# Edits to a nanobody against an RsbU N-terminal domain-containing protein

The target was the phosphoserine phosphatase RsbU N-terminal domain-containing protein from Actinomycetes.

Target sequence: MTAHADLLRDYRSAFLRHLSRHEESSLTAGYQLGRGALAAGQSLLEVVRVHHEVLVEVLVDGPADEVPEVARAASDFLTEVLASYDMARRG

Starting nanobody, numbered sequentially along the chain: QVQLVESGGGSVQAGGSLRLSCAASGQTSDIQAYGWFRQAPGKEREGVAALRLVLGRTYYADSVKGRFTVSLDNAKNTVYLQMNSLKPEDTALYYCAAGNSINLTGPPEEKFDYWGQGTQVTVSA

Modelled complex:
């Protein structure tokens, strides 16, 4: 399995769990995923590409009336994923 | 590798209620949808209710809207179908199904990967 495939699998799992959320810890999974990706040396651009690949999958395969709510949830999730990258850049 | 075991079926008079349960075990963390289906003798299997884990959306056949409610206890990996105001035409073998796909379009067989054995519901006039 490739590094991209591993990231995609893990991202998809955490993102879908966030969308199904009954638990306040769903954004924590996003943060941990981003922290792990940064520590593993994975590119921020690759993380963003994976995010969009998963988001497109959810939007295309789901009902159109989910789009606004899914998009808002996706923004919150991506922000958490990228938190470690933002902190590392600021120094 | 998910196993589904239905329970709660039985006989009831018209107007009565039953609650079906479907316990999921195995690799349940990848499930994205649960569904309830039913098949009466000599008829095609039909969808009754579904729960999509994305946003927790629920879907119902027109014939059961307002009478049936699907719900999930995620901690127990157990899906329920609460059936109220039962009618003789609700008599059928009820199946629980689960799938990993988030795509709701297309044949149910392609969207649901795991199926239970079914539990009989009989509603007498």
């Amino acid at each position: 399995m490739t590094a991209h495939a591993d990231l995609l699998r893990d991202y998809r799992s955490a993102f879908l769990r966030h969308l199904s959320r009954h638990e306040e810890s769903s954004l924590t999974a996003g943060y941990q995923l981003g922290r792990g990706a940064l520590a593993a040396g994975q590119s921020l651009l690759e993380v963003v590409r994976v995010h969009h690949e998963v988001l497109v999958e959810v939007l295309v395969d789901g009902p159109a009336d989910e789009v606004p709510e899914v998009a808002r949830a996706a923004s919150d999730f991506l922000t958490e994923v990228l938190a470690s990258y933002d902190m590392a850049r600021r120094g | 590798q998910v196993q589904l075991v239905e329970s709660g079926g039985g006989s009831v008079q018209a107007g009565g209620s039953l609650r079906l349960s479907c316990a999921a075990s195995g690799q349940t963390s990848d499930i994205q949808a649960y569904g309830w289906f039913r098949q009466a003798p000599g008829k095609e299997r039909e969808g009754v209710a579904a729960l999509r884990l994305v946003l927790g959306r629920t879907y119902y056949a027109d014939s059961v809207k307002g009478r049936f409610t699907v719900s999930l206890d995620n901690a127990k990996n157990t899906v329920y179908l609460q059936m109220n105001s039962l009618k003789p035409e609700d008599t059928a073998l009820y199946y629980c199904a689960a799938g990993n796909s988030i795509n709701l379009t297309g044949p149910p067989e392609e969207k649901f990967d795991y199926w239970g054995q079914g539990t009989q519901v009989t509603v007498s006039a």

All structures and outcomes described here came from computed predictions rather than measurements.

## Trial 1: R to K at position 52, L to S at position 104

In the starting binder, the first baseline, R52 of CDR2 lay against target P63 and E66 and formed a salt bridge with the latter. L104 of CDR3 grazed target D61. Together, the edits shifted predicted binding unfavorably and were dropped. The variant could not be placed reliably on the target. Lysine may have been a poor substitute for arginine's broad, flat charged group, but neither edit was tested alone.

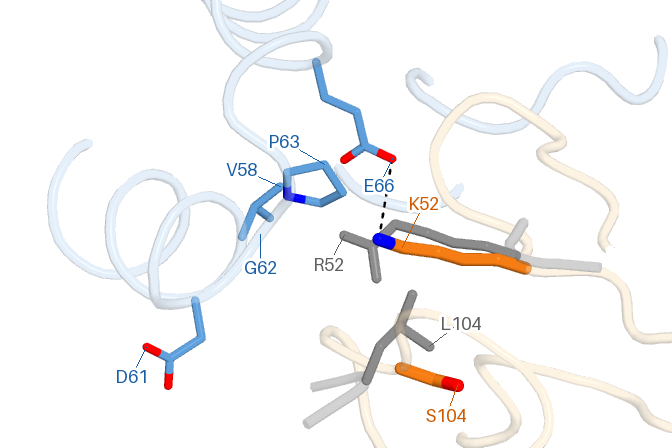
R to K at position 52 and L to S at position 104, with old side chains gray, new ones orange, and target residues, including D61, P63 and E66, blue. The close-ups each come from a single predicted structure, whose polar contacts are dashed; a bond that most other predictions lack is treated as absent in the text.

## Trial 2: L to K at position 55

Binder L55 in CDR2 made a backbone-to-backbone hydrogen bond with target L19 and rested against target E66, E69 and V70. With lysine there, the binder was predicted to hold the target less firmly, so leucine stayed. No dependable binding arrangement emerged. Despite the nearby glutamates, this spot seemed to suit leucine's nonpolar shape better than a positive charge.

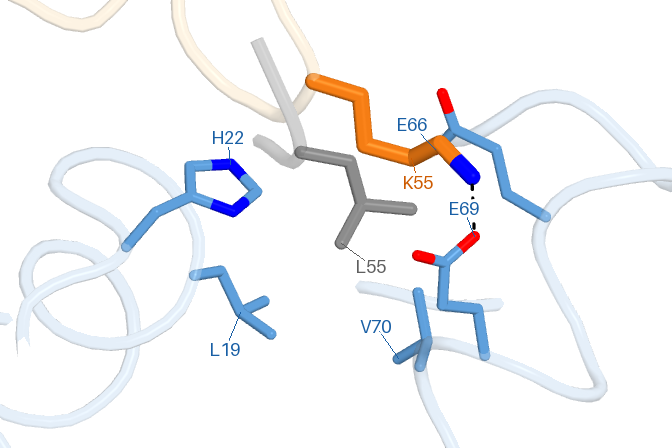
L to K at position 55, with target L19, E66, E69 and V70.

## Trial 3: T to A at position 105

Binder T105 in CDR3 had no consistent contact with the target. Once it became alanine, predicted recognition deteriorated, and the baseline stood. The variant's position on the target was uncertain, and the contacts did not explain the loss.

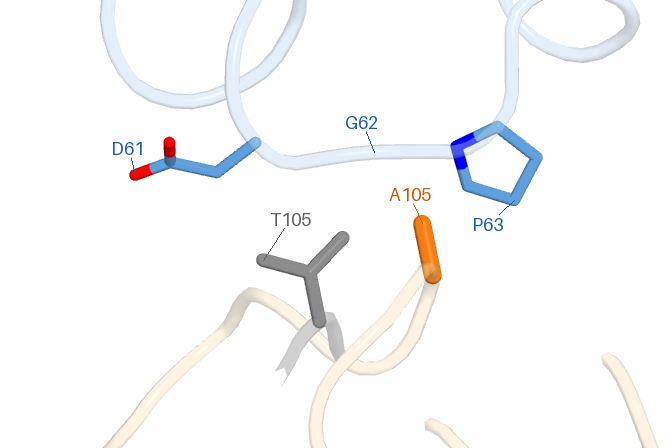
T to A at position 105, overlaid on the baseline's pose beside target D61, G62 and P63.

## Trial 4: V to I at position 54, F to Y at position 112

Binder V54 in CDR2 sat against target L19, while F112 in CDR3 made no lasting contact. The pair was a predicted gain for binding and entered the baseline.

I54 reached both L16 and L19 on a target helix, and binder T105 settled against target P63. Y112 remained unengaged. Isoleucine's extra carbon plausibly covered the nonpolar leucines more fully, although a contribution from Y112 could not be excluded.

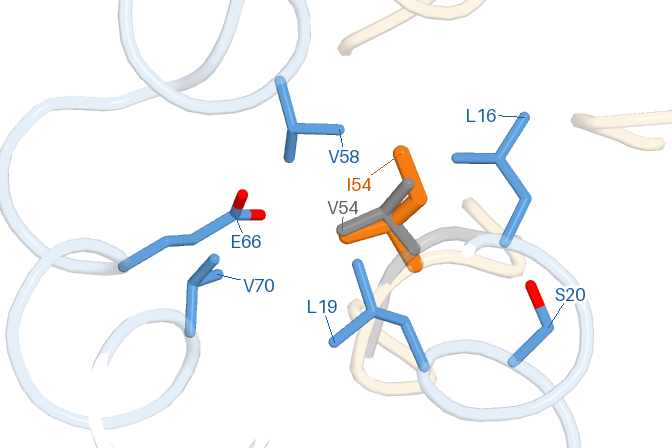
V to I at position 54, with target L16, L19 and their neighbours.

## Trial 5: L to F at position 53, L to T at position 55

Binder L53 in CDR2 brushed target L19 and S20, while L55 had its backbone bond to target L19 and its packing against E66, E69 and V70. With both edits, predicted binding deteriorated sharply versus the baseline, and neither was kept. No convincing complex formed. The rigid ring at 53, the smaller polar side chain at 55, or both could have spoiled the loop's fit.

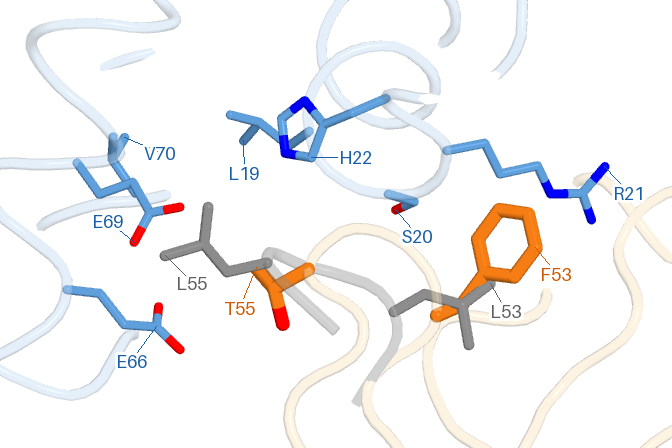
L to F at position 53 and L to T at position 55, overlaid on the baseline's pose near target L19, S20, E66 and E69.

## Trial 6: L to H at position 53

Binder L53, in marginal contact with target L19 and S20, was next changed alone. Histidine, when placed in the baseline, shifted predicted binding very unfavorably and was discarded. The binder's placement became unreliable, suggesting that even this lightly engaged position had trouble accommodating a polar ring.

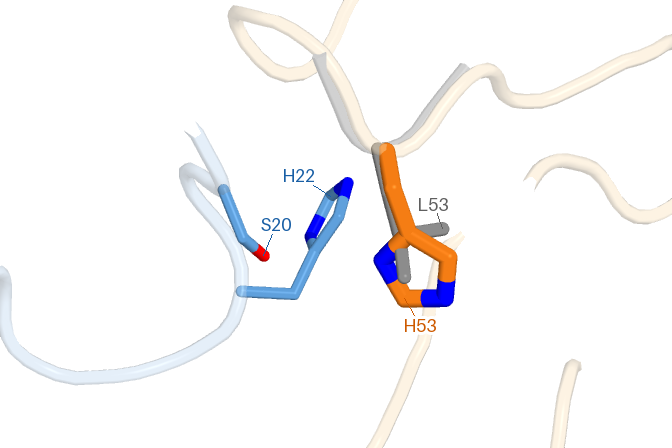
L to H at position 53, with target S20 and H22.

## Trial 7: N to G at position 103

Binder N103 in CDR3 had initially leaned on target D61 but only skimmed it in this baseline. With glycine, the modelled binder held the target more firmly, and the edit was carried forward. G103 also skimmed D61, and binder L55 lost its packing against target V70, so the contacts did not account for the gain. Glycine's backbone freedom may have eased strain in the loop.

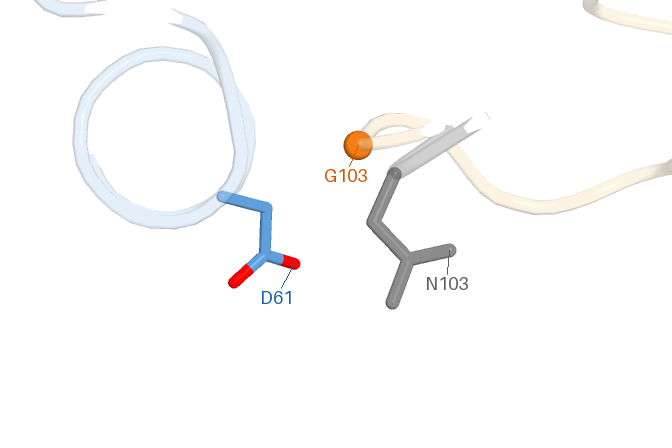
N to G at position 103, with target D61.

## Trial 8: Q to F at position 32

Binder Q32 in CDR1 lightly touched target L16. When it became phenylalanine, predicted recognition deteriorated greatly, so glutamine stayed. F32 did pack against L16, while binder R52 stopped packing against target E66. The bulky ring may have disturbed how the neighbouring loops sat, outweighing its new hydrophobic contact.

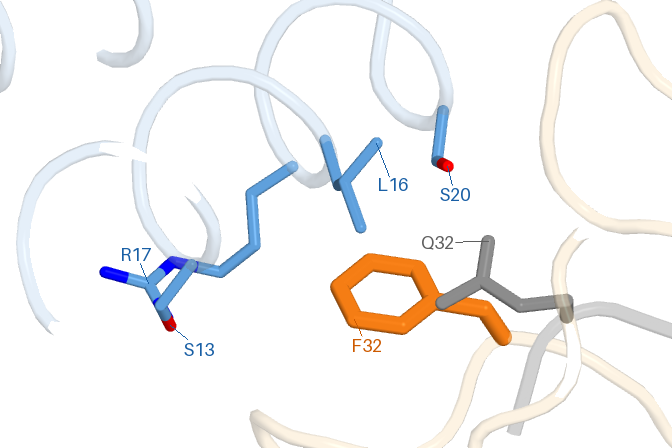
Q to F at position 32, with target S13, L16, R17 and S20.

## Trial 9: K to E at position 111

Binder K111 in CDR3 had no regular partner on the target. Reversing its charge was a large predicted loss for binding and was not kept. E111 had no partner either, so direct contacts gave no explanation. Longer-range repulsion from the acidic target site, or a change in loop shape, may have been responsible.

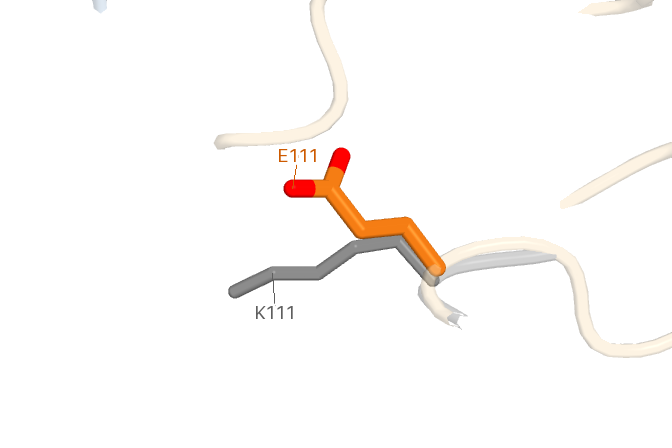
K to E at position 111, with no target residue close enough to be drawn.

## Trial 10: L to M at position 53

Binder L53 now grazed target L19, S20 and R21. With methionine, predicted binding held roughly steady versus the baseline, which was retained. M53 lay against target H22, and binder R52 lost its packing against target E66. A flexible, nonpolar chain of similar size appeared to be an acceptable replacement for leucine.

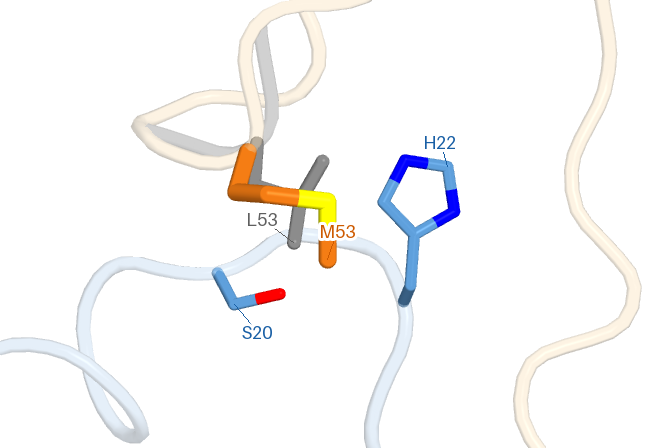
L to M at position 53, with target S20 and H22.

## Trial 11: L to M at position 53, I to G at position 54

Binder L53 had only its faint contacts with target L19, S20 and R21, whereas I54 rested on L19. Placed in the baseline, the edits shifted predicted binding very unfavorably and were dropped. The variant found no well-defined position. Because methionine alone had been tolerated, glycine was the likely cause, removing the nonpolar cover over target L19 and perhaps loosening CDR2.

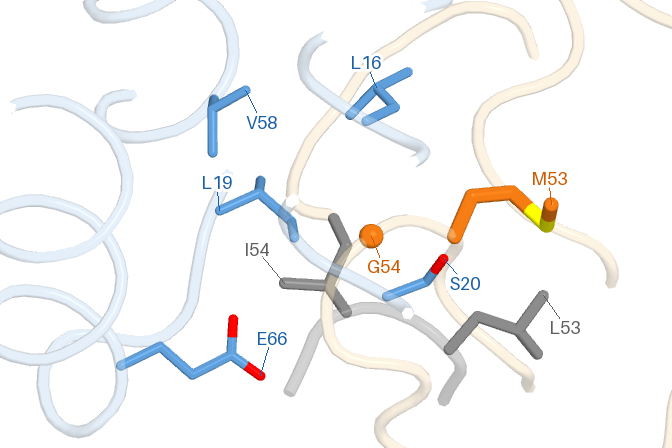
L to M at position 53 and I to G at position 54, with target L16, L19 and S20.

## Trial 12: L to Y at position 53

Binder L53 still sat at the fringe of target L19, S20 and R21. With tyrosine, the binder was predicted to hold the target far less firmly, and leucine remained.

Y53 nevertheless made a backbone-to-backbone hydrogen bond with target R21 and leaned on H22. Binder N74 gained a hydrogen bond to the backbone of target H22. Binder R52 lost its packing against target E66, but that had also happened with the tolerated methionine. The contacts thus left the loss unexplained, though the variants at 53 together suggested that rigid rings fitted poorly.

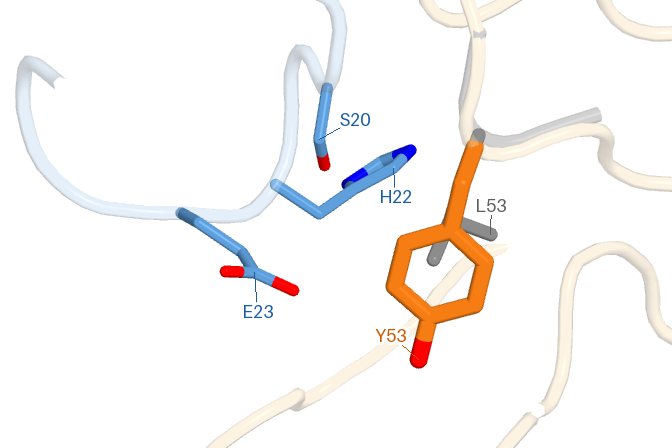
L to Y at position 53, with target S20, H22 and E23.

## Trial 13: L to S at position 51, R to K at position 57

In CDR2, L51 had no persistent target contact, while R57 formed salt bridges with target D65, E66 and E69 and lay along E66. When both edits were made, predicted recognition deteriorated, and the baseline stood. S51 found no partner, and K57 bridged only to E69. Lysine probably spanned the acidic cluster less well than arginine, though serine may have contributed to the loss.

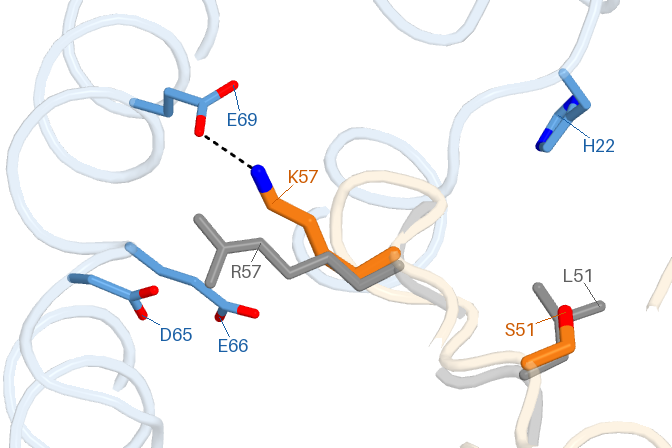
L to S at position 51 and R to K at position 57, with target H22, D65, E66 and E69.

## Trial 14: P to F at position 107

Binder P107 in CDR3 did not consistently touch the target. Phenylalanine was a predicted gain for binding and joined the baseline. F107 made no lasting target contact either, so the benefit was presumably indirect. Removing proline's backbone constraint, or adding packing within the nanobody, may have helped position the loops.

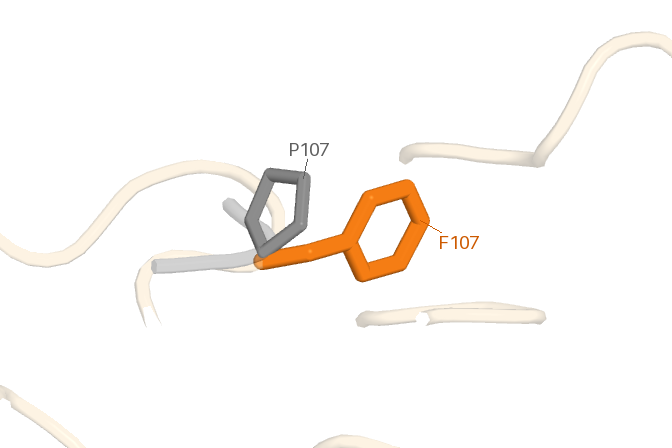
P to F at position 107, with no target residue near enough to be shown.

## Trial 15: L to V at position 55

Binder L55 retained its backbone bond to target L19 and its packing against E66 and E69. With valine, predicted binding deteriorated sharply versus the baseline, and the edit was discarded. V55 kept the same partners, so no missing contact explained the drop. Shorter and branched closer to the backbone, valine may have filled the space less well, in keeping with the lysine and threonine variants.

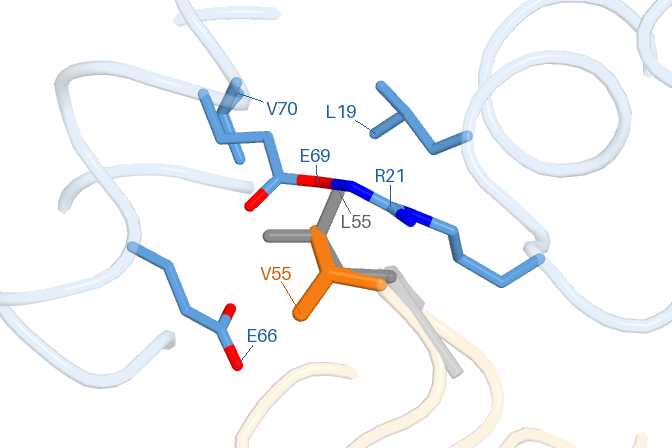
L to V at position 55, with target L19, E66 and E69.

## Trial 16: R to G at position 57, T to S at position 105

Binder R57 formed salt bridges with target D65 and E66 and packed along E66, while binder T105 rested on target P63. Together, the edits shifted predicted binding very unfavorably and were dropped.

G57 lost those contacts, and S105 only grazed P63. Packing also disappeared between binder L51 and target H22, binder N74 and target E23, and binder I102 and target D61. Losing the salt bridges probably mattered, but could not be separated from losing threonine's methyl group.

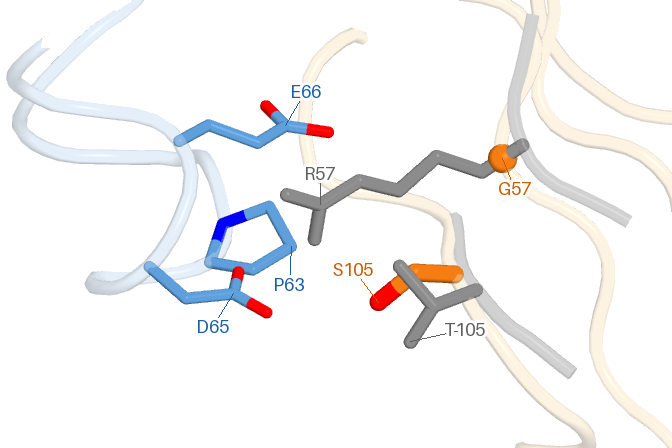
R to G at position 57 and T to S at position 105, with target P63, D65 and E66.

## Trial 17: G to S at position 56

Binder G56 in CDR2 brushed target R21 and H22. With serine, the modelled binder held the target about as firmly, and the baseline kept glycine. S56 hydrogen-bonded to the backbone of target S20. However, binder L51 and framework L72 stopped packing against target H22, and binder L53 lost the backbone bond it by then made with target R21. The gain and losses seemed to cancel.

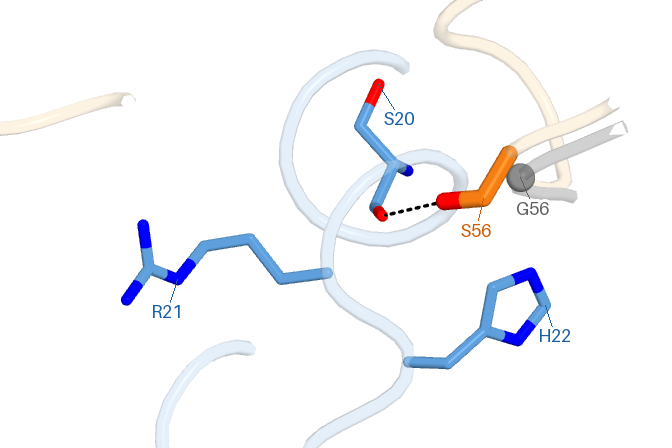
G to S at position 56, with target S20, R21 and H22.

## Trial 18: G to D at position 56, R to N at position 57

Binder G56 lightly touched target R21 and H22, and binder R57 paired with target D65 and E66. Once both were replaced, predicted recognition deteriorated, so neither edit was kept.

D56 lay against target R21 and H22 and hydrogen-bonded to H22, while N57 hydrogen-bonded to target E66. Binder N74 moved its packing from target E23 to H22. Binder R52 lost its packing against target P63, and binder L53 its backbone bond to target R21. The new contacts probably could not repay the lost salt bridges and added negative charge, though neither edit was isolated.

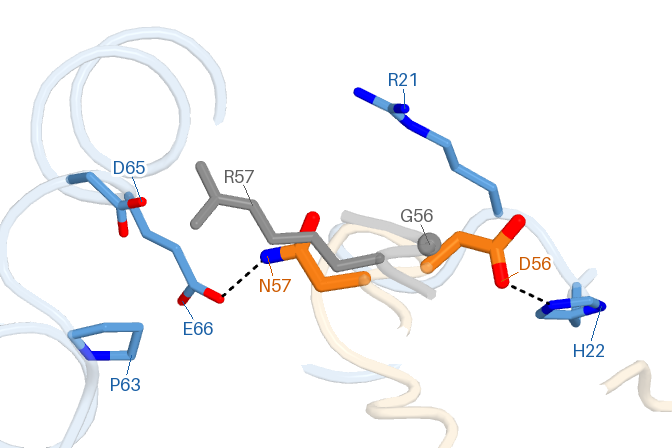
G to D at position 56 and R to N at position 57, with target R21, H22, D65 and E66.

## Trial 19: L to I at position 51, I to A at position 102

Binder L51 sat against target H22, and I102 of CDR3 nestled among target L16, E57, V58 and D61. The pair was a large predicted loss for binding and was discarded. I51 scarcely reached H22, A102 only skimmed target D61 and G62, and binder N74 lost its packing against target E23. Alanine was probably too small to fill the space between the target helices, although the altered branching at 51 may also have hurt.

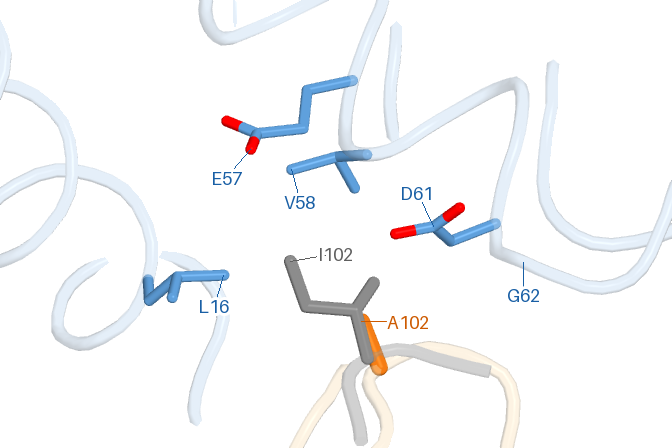
I to A at position 102, with target L16, E57, V58 and D61.

## The final design

The best design was the baseline from trial 14, predicted to bind far better than the start, with a confidently modelled interface. It carried V to I at position 54, N to G at position 103, P to F at position 107 and F to Y at position 112.

Final sequence: QVQLVESGGGSVQAGGSLRLSCAASGQTSDIQAYGWFRQAPGKEREGVAALRLILGRTYYADSVKGRFTVSLDNAKNTVYLQMNSLKPEDTALYYCAAGNSIGLTGFPEEKYDYWGQGTQVTVSA

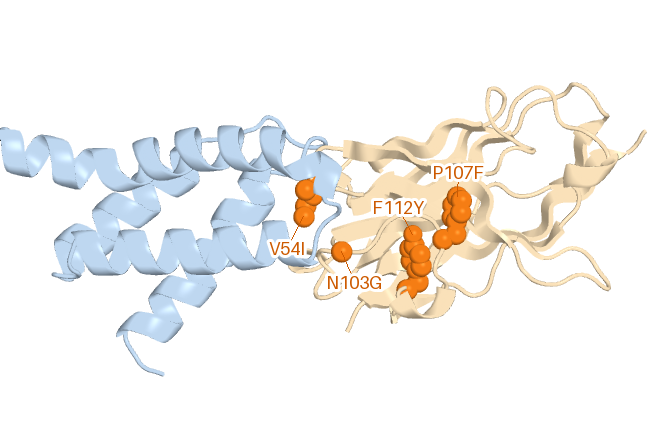
The whole final complex, with the target pale blue, the binder pale orange and the side chains that differ from the start as orange spheres.

## What the predictions favored

The predictions favored a CDR2 that combined nonpolar packing with positive charge. Isoleucine at 54 covered target L19, leucine at 55 fitted against target E66 and E69, and the backbones of 53 and 55 bonded to target R21 and L19, respectively. Arginines at 52 and 57 met the acidic patch around target D65 and E66, though they were only ever replaced alongside other edits.

In CDR3, they favored a large aliphatic residue at 102 against target L16 and V58, threonine at 105 against target P63, and, probably for indirect reasons, glycine at 103 and phenylalanine at 107. Binder L51 and L72 against target H22, and binder N74 hydrogen-bonded to target E23, completed the interface.

They disfavored aromatic rings at binder positions 32 and 53, every replacement tried at 55, and glutamate at 111. Designs that shrank 54, 102 or 105, or gave up either arginine, were also predicted to bind less well.